# Mutating a minibinder against an arginine repressor

Target, the arginine repressor of an Oscillospiraceae bacterium: MTKSNRLMLIKDIVENNTISTQQDLMNYLSEHGFEITQATVSRDMKELGLTKALNENGVYCYRLPKSASTNEVISKFRRIFRESVISLKISGNIVIIKCFTGMGNAACEALDIMEFEQILGTIAGDNTIFAVVESADKGEELISELNKLLGV

Starting minibinder, 81 residues: SPEDNPLYRALRRFYRFLERVYQAFFDPYQAFNLRLYELRLSGEDPEEERRVKRIVEVLSYILDILDPIMDEVEAMIEALQ

Computed backbone of the complex, before any changes:
């Protein structure tokens, strides 16, 4: 059995069962024909990022980190936004995001996926995004968050 | 056979030692990660949250150092089989 197969099985076990201890995980692996040391399981868990969190029933169990595909999308999204945006300004309840020509729609899609709670809606043109916020205070919060993405 | 080779036996013994060391750092790594989760859930003690986060980062770094060493020793063992 390969390491890749073992990691896939561990993911399946923790996604479909309530696994509260490392011994529980080792018992499931043994039932599937994997007789491996505790340290090997620990290294696999570290690689997968497994840590305990509450489930819907209020029980601590091992969970995968928020989706690796979600994290990867957000990382690509930050890159697209950072490469597309020239400047941020605020006018009342509107945050004005200036982009390089042709990048407005891509940057706006990137912005939408990040689901900022401050944003009520957006409109994108060729080089400009208007993000409508509830108040000037919320606009300042949004600019602070966006500046973190831009590395300023 | 590999079990008759003194180098093979020494590498296997060293690997088992590395496994114990890894586990000795992994157990507190998991415990402090759980503590960090609880601190973030409550949000009531940001200074303790930062302190525990730093502890998790140090433990994670130690485990990341051990991992390639254990891979290399394992590869050496496999080469003698």
């Amino acid at each position: 059995m390969t390491k890749s197969n073992r990691l896939m099985l561990i993911k399946d076990i923790v996604e479909n069962n309530t696994i509260s201890t490392q011994q529980d995980l080792m018992n499931y692996l043994s039932e599937h024909g994997f007789e491996i040391t505790q340290a090997t399981v620990s290294r696999d868990m570290k690689e997968l990022g497994l840590t305990k969190a509450l489930n819907e029933n209020g029980v601590y169990c091992y969970r995968l980190p928020k989706s690796a595909s979600t994290n990867e999308v957000i990382s690509k999204f930050r890159r697209i936004f950072r490469e597309s945006v020239i400047s941020l300004k605020i006018s009342g309840n509107i945050v004005i995001i200036k982009c390089f020509t042709g990048m407005g729609n891509a940057a706006c899609e990137a912005l939408d996926i990040m689901e900022f709670e401050q944003i009520l809606g957006t409109i994108a043109g060729d080089n400009t995004i208007f993000a409508v916020v509830e108040s000037a205070d919320k606009g300042e919060e949004l600019i602070s968050e966006l500046n973190k993405l831009l590395g300023v | 056979s590999p079990e008759d080779n003194p180098l093979y036996r020494a590498l296997r013994r060293f690997y088992r030692f590395l496994e114990r060391v890894y586990q000795a750092f992994f157990d507190p790594y998991q415990a402090f990660n759980l503590r960090l989760y609880e601190l973030r859930l409550s949000g009531e003690d940001p200074e303790e949250e930062r302190r525990v986060k730093r502890i998790v980062e140090v433990l994670s770094y130690i485990l990341d150092i051990l991992d390639p060493i254990m891979d290399e020793v394992e590869a050496m063992i496999e080469a003698l089989q």

The site has two parts. A largely helical patch presents target Gln22, Thr37, Ala39, Ser42 and Met45, along with the positively charged Arg43 and Lys46. Beside it, a strand surface carries target Thr51 through Leu54, Tyr60 and Tyr62. Binder helix 1 spans both parts, while helix 2 faces target Arg43 and Lys46.

All structures and binding outcomes here are computed, not measured. Each candidate carries mutations in the binder and is compared with the parent, the best design so far.

## Helix 1 across the site

Glu19→Thr + Asp27→Glu changes two acidic residues. Glu19 hydrogen-bonds to target Thr37 and rests against Thr37 and Ala39, while Asp27 only grazes target Gln22. The candidate is predicted to perform far worse than the parent. Thr19 keeps only the Ala39 contact, Glu27 makes no lasting contact, and binder Gln23 comes off target Gln38. Threonine may be too short to reach Thr37, though neither mutation is tested alone.

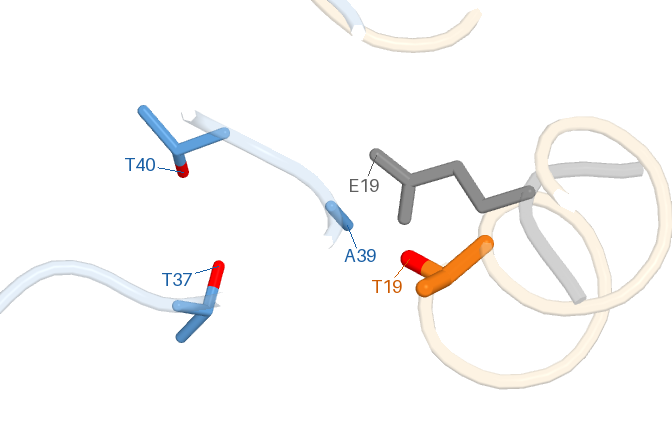
Glu19→Thr, with the old side chain in gray, the new one in orange, and target Thr37, Ala39 and Thr40 in blue. Dashes in these pictures mark polar contacts in a single prediction; the text goes by what most predictions agree on, which may be fewer bonds.

Leu34→Ile reshapes a side chain that leans on target Tyr60. Relative to the parent, the computed outcome is a loss. Ile34 touches target Lys52 and Tyr60, and binder Gln30 moves its hydrogen bond from the target Leu50 backbone to Tyr62. The contacts do not explain the loss, though isoleucine's branching near the backbone generally suits a helix less well.

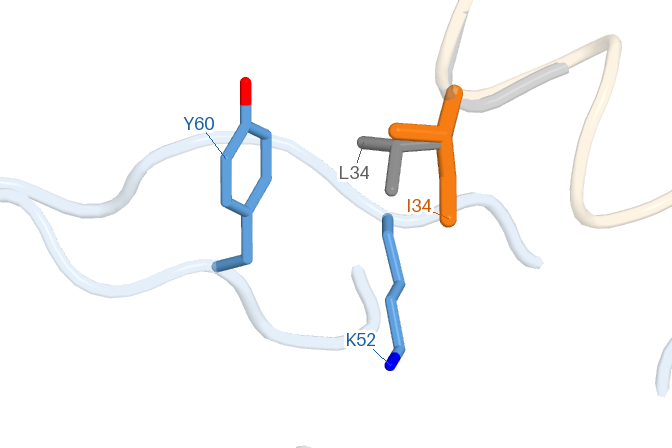
Leu34→Ile beside target Lys52 and Tyr60.

Phe26→Ile replaces a ring nestled against target Ser42, Met45 and Lys46. The variant shows much poorer predicted binding. It cannot be placed reliably on the target, which suggests that this patch needs the ring's reach and flat face as well as its hydrophobicity.

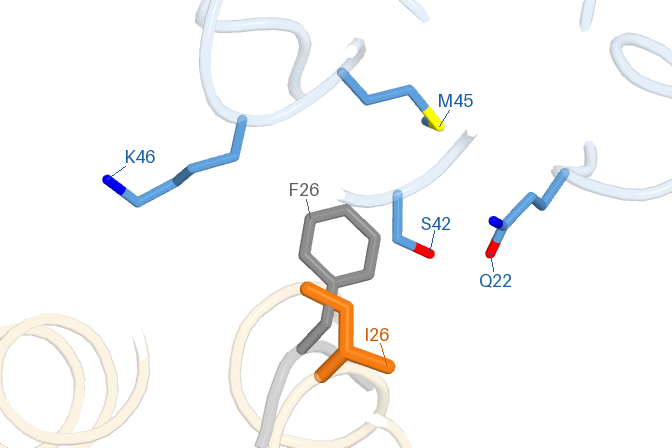
Phe26→Ile overlaid on the parent's pose, with target Gln22, Ser42, Met45 and Lys46.

Leu34→Glu puts a charge where leucine meets target Tyr60. In the model, it performs worse than the parent. Glu34 leaves Tyr60 to lie against target Lys52 and form a salt bridge with it, and binder Gln30 again switches from target Leu50 to Tyr62. The ion pair apparently does not make up for leucine's fit against the aromatic ring.

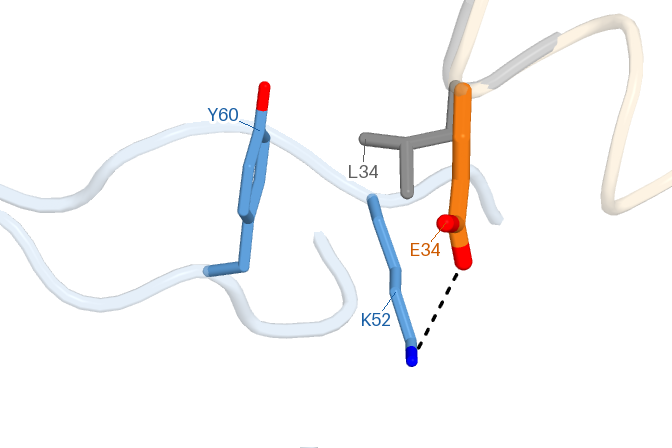
Leu34→Glu with target Lys52 and Tyr60.

## Around target Arg43 and Lys46

Asp67→Trp alters a helix 2 residue that holds target Arg43 through a salt bridge and a hydrogen bond from its own backbone. The predicted outcome is a large loss against the parent. No dependable binding pose emerges. Tryptophan cannot pair with arginine's charge as a carboxylate does, and its bulk may also crowd the site.

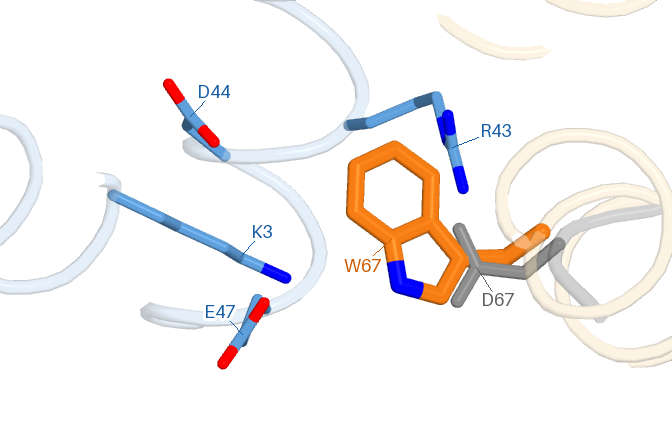
Asp67→Trp overlaid on the parent's pose, near target Lys3, Arg43, Asp44 and Glu47.

Tyr22→Trp + Asp64→Gln involves both helices: Tyr22 lies against target Ser42 and Arg43, and Asp64 forms a salt bridge with target Lys46. Modelled binding is much poorer, and the binder's placement is uncertain. The larger ring, the missing charge or both could be responsible.

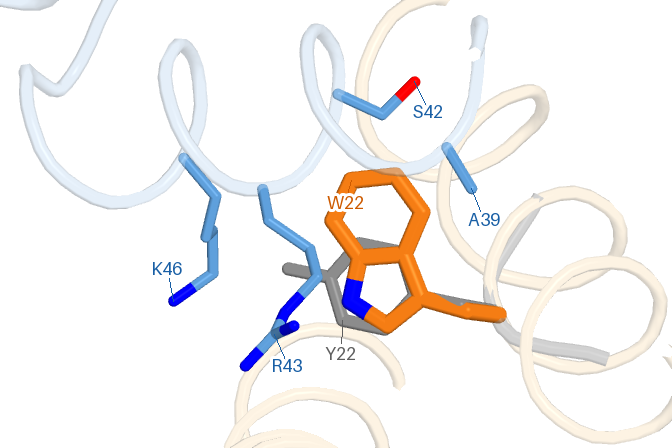
Tyr22→Trp overlaid on the parent's pose, with target Ala39, Ser42, Arg43 and Lys46.

## The target's Thr37 loop and strand edge

Glu19→Asp + Tyr37→Phe trims two side chains. Glu19 meets target Thr37 and Ala39, while binder Tyr37 covers target Ala53, Leu54 and Tyr60 and hydrogen-bonds to the Leu54 backbone. This candidate is expected to perform far worse than the parent. Asp19 keeps its hydrogen bond and the Ala39 contact but no longer rests on Thr37. Phe37 keeps the ring contacts and loses the backbone bond. Glutamate's reach and tyrosine's hydroxyl may both matter, but their shares cannot be separated.

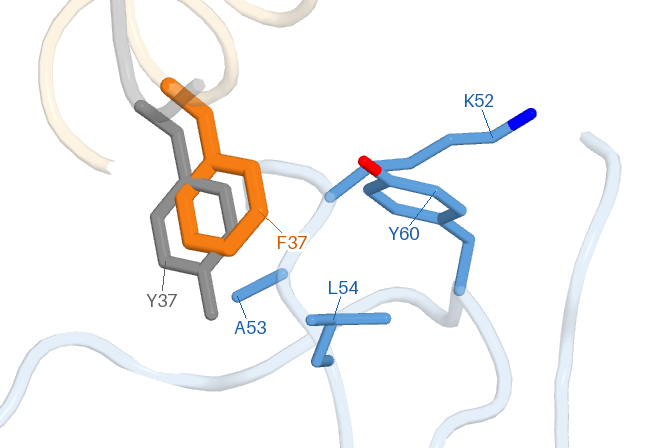
Tyr37→Phe against target Lys52, Ala53, Leu54 and Tyr60.

Glu19→Leu + Asp64→Tyr removes the carboxylates that engage target Thr37 and Lys46, respectively. Compared with the parent, the computed result is a large loss. The model finds no convincing arrangement for the complex, plausibly because two polar target residues now face much less polar partners.

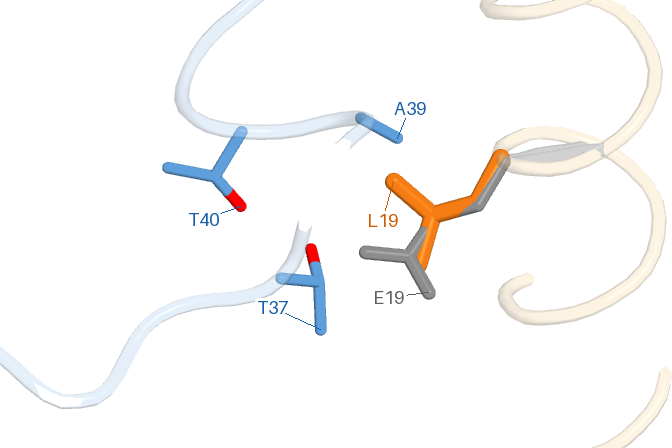
Glu19→Leu overlaid on the parent's pose, beside target Thr37, Ala39 and Thr40.

Glu19→Lys reverses the charge next to target Thr37 and Ala39. The variant shows much poorer predicted binding, and its pose is unresolved. Lysine is long enough, but it cannot accept a hydrogen bond from threonine, and it may be repelled by an already positive patch.

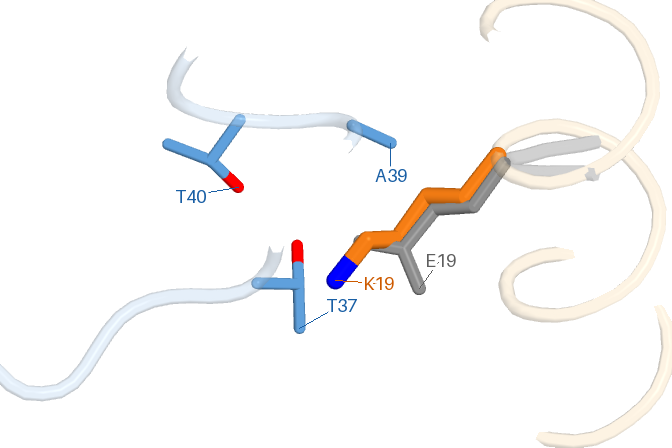
Glu19→Lys overlaid on the parent's pose, near target Thr37, Ala39 and Thr40.

Leu34→Gln + Asp71→Leu makes the contact with target Tyr60 polar and takes a salt-bridge partner from target Arg43. The candidate is predicted to fare far worse than the parent. Without a trustworthy pose the cause stays open, though each mutation gives up chemistry that seems matched to its neighbor.

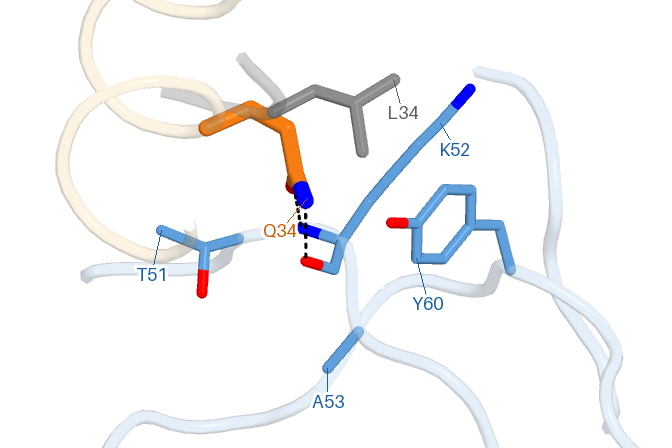
Leu34→Gln with target Thr51, Lys52, Ala53 and Tyr60.

Tyr37→Leu replaces the residue that spans target Ala53, Leu54 and Tyr60 and bonds to the Leu54 backbone. The modelled outcome is a large loss relative to the parent. Leu37 still touches Ala53 and Tyr60 but loses Leu54 entirely. Phenylalanine also lacks the backbone bond, so both variants are consistent with a need for a hydroxyl held out to the strand edge.

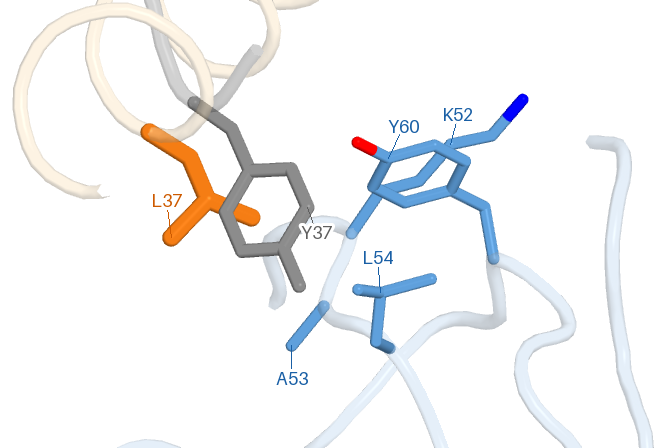
Tyr37→Leu beside target Lys52, Ala53, Leu54 and Tyr60.

Glu19→Tyr brings a ring to the contact with target Thr37 and Ala39. Computed binding is much poorer, with no reliable placement. Tyrosine can form hydrogen bonds, so that ability alone seems insufficient, and glutamate's charge or slim shape probably counts too.

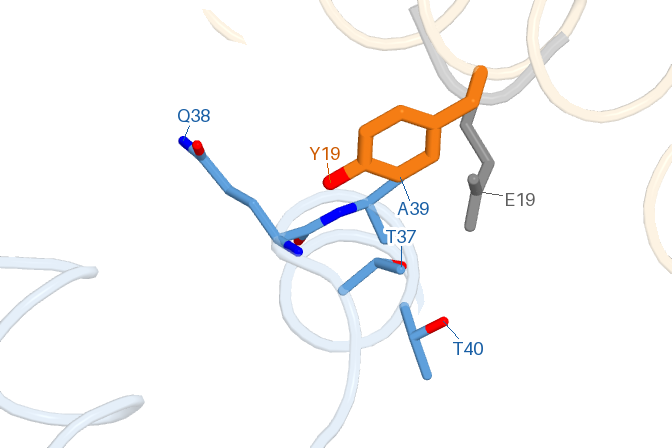
Glu19→Tyr overlaid on the parent's pose, with target Thr37, Gln38, Ala39 and Thr40.

## Helix 2 and the basic patch

Tyr22→Trp + Asp67→Glu enlarges both the ring lying on target Ser42 and Arg43 and an acid paired with that arginine. In the prediction, the candidate performs far worse than the parent. Its position on the target is unclear even though the charge is preserved. Both Trp22 candidates fare badly, which hints at limited room, but neither isolates that mutation.

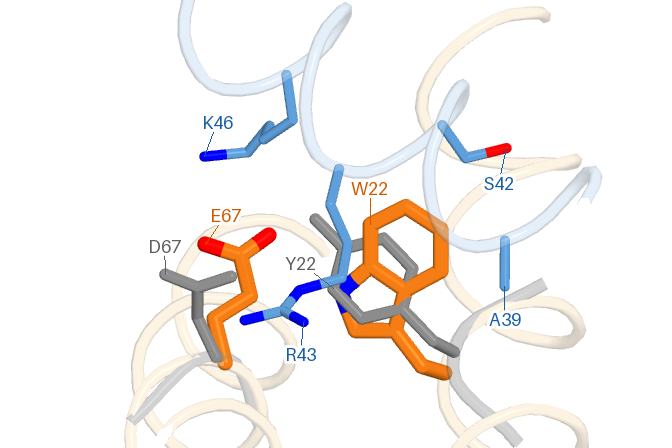
Tyr22→Trp + Asp67→Glu overlaid on the parent's pose, with target Ala39, Ser42, Arg43 and Lys46.

Ser60→Thr + Asp64→Thr changes two partners of target Lys46, which makes a hydrogen bond with Ser60 and a salt bridge with Asp64. Against the parent, the expected outcome is a large loss. Thr60 only brushes the lysine, Thr64 hydrogen-bonds to it, and binder Gln30 shifts from target Leu50 to Tyr62. A neutral hydroxyl is probably a poor substitute for a carboxylate and a serine acting together.

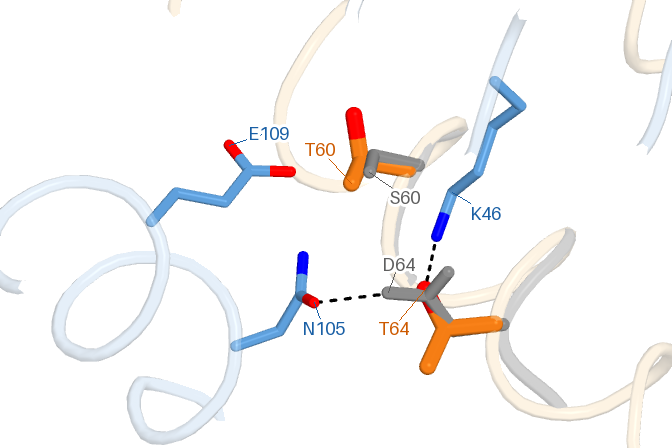
Ser60→Thr + Asp64→Thr near target Lys46, Asn105 and Glu109, with the parent overlaid on the candidate's pose.

## Outside the contact surface

Leu7→Arg + Glu72→Ala changes two residues that have no persistent contact with the target. The variant shows better predicted binding and becomes the parent. Neither new residue engages the target, so contacts do not explain the gain. An effect on the binder's fold or overall charge is possible, and neither mutation can be credited alone.

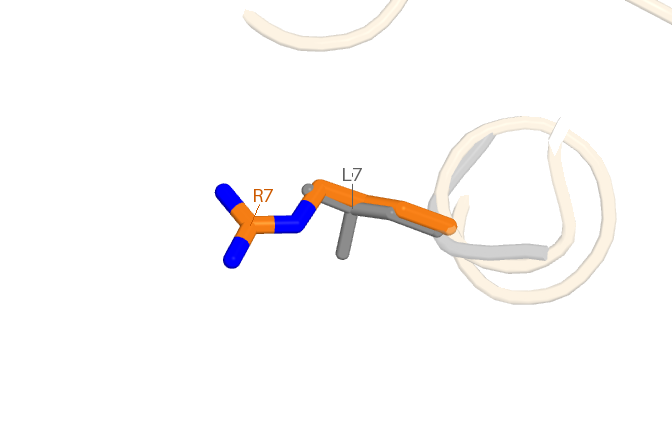
Leu7→Arg, with no target residue near enough to draw.

## Facing target Tyr60 and Tyr62

Gln30→Asp, made on the parent carrying Arg7 and Ala72, shortens a residue that hydrogen-bonds to the target Leu50 backbone. It is predicted to perform better than that parent and is carried forward. Asp30 both hydrogen-bonds to target Tyr62 and sits against it, and binder Phe26 gains contact with target Gln22. A short carboxylate may be well placed to accept the tyrosine's hydrogen bond. Gln30 also reaches Tyr62 in several poorer candidates, so that bond alone does not guarantee a gain.

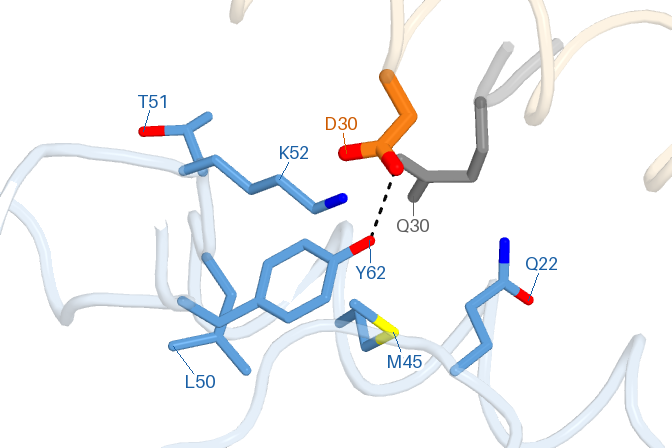
Gln30→Asp among target Gln22, Met45, Leu50, Thr51, Lys52 and Tyr62.

Leu34→Tyr + Ser60→Ala starts from the new parent, where Leu34 touches target Lys52 and Tyr60 and Ser60 bonds to target Lys46. The computed outcome is a loss. Tyr34 keeps both neighbors, while Ala60 hardly reaches the lysine. The missing hydroxyl is a plausible cause, although the bulkier ring may contribute.

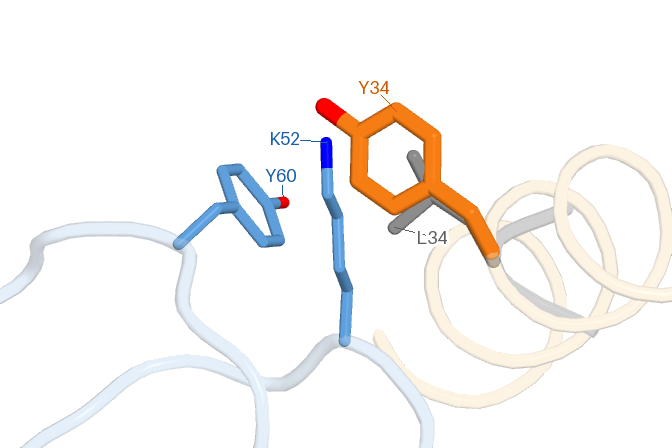
Leu34→Tyr next to target Lys52 and Tyr60.

## Periphery and center of the interface

Arg12→Met removes a helix 1 charge that has no regular partner on the target. The variant shows essentially unchanged predicted binding and is not kept. Met12 also stays free of steady contact, which probably accounts for the tolerance.

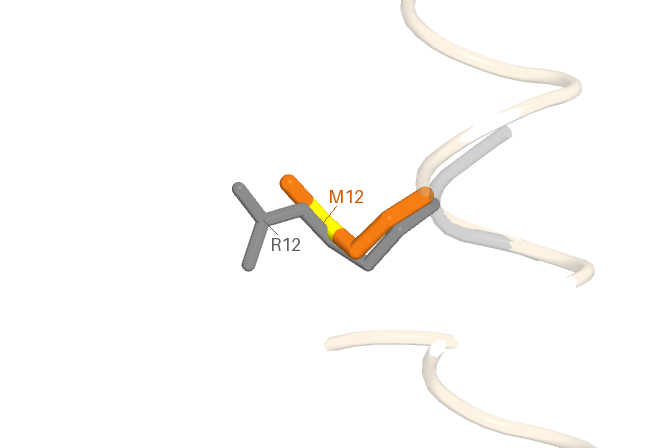
Arg12→Met, with no target residue within drawing range.

Tyr22→His + Leu63→Phe shrinks the ring on target Ser42 and Arg43 and enlarges the residue alongside target Lys46. The modelled candidate performs far worse than the parent. Both new side chains keep those contacts, but binder Ser60 and Asp64 lose their bonds to Lys46, and binder Glu19 no longer rests on target Thr37. The altered shapes may displace nearby polar pairs, through either mutation or both.

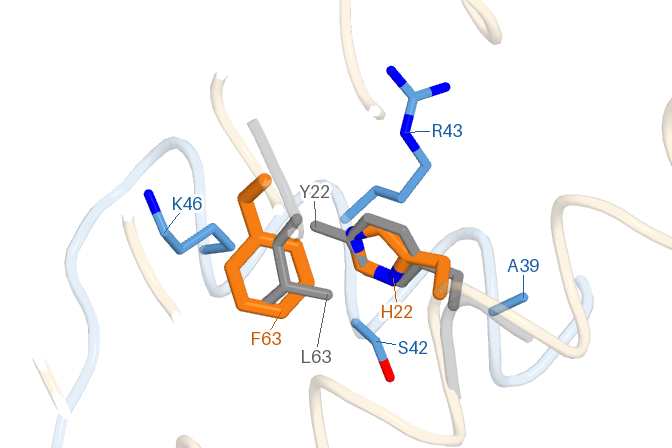
Tyr22→His + Leu63→Phe with target Ala39, Ser42, Arg43 and Lys46.

## The whole interface

The best design carries Leu7→Arg + Gln30→Asp + Glu72→Ala and is predicted to bind far better than the start. Its interface is modelled with confidence and includes a hydrogen bond from binder Asp27 to target Gln22.

Final sequence: SPEDNPRYRALRRFYRFLERVYQAFFDPYDAFNLRLYELRLSGEDPEEERRVKRIVEVLSYILDILDPIMDAVEAMIEALQ

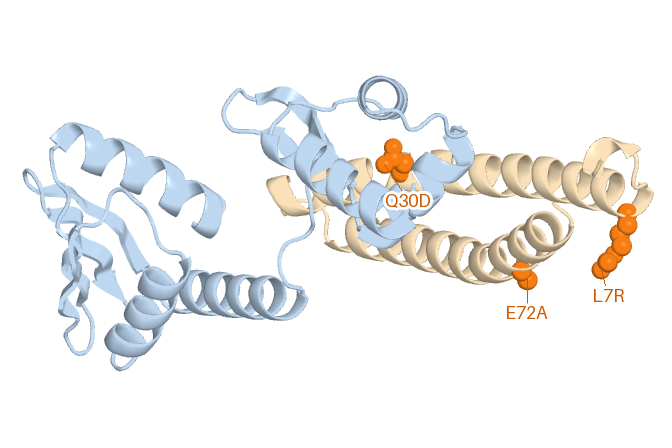
The final complex, with the target in pale blue, the binder in pale orange and the mutated side chains as orange spheres.

On the helical patch, the predictions favor a binder that surrounds the target's positive charges with short acids and well-fitted nonpolar surfaces. Binder Asp67, Asp71 and Tyr22 serve target Arg43, while binder Asp64, Ser60 and Leu63 serve target Lys46, though of these only Asp67 is tested alone. Single mutations also support binder Glu19 at target Thr37 and the Phe26 ring over target Met45.

On the strands, the predictions favor aspartate at binder position 30 for target Tyr62, leucine at 34 for target Tyr60, and tyrosine at 37 for the target Leu54 backbone. They disfavor removing or reversing the interface acids, trading its aromatic rings for aliphatic side chains, and resizing the residues around target Arg43 and Lys46.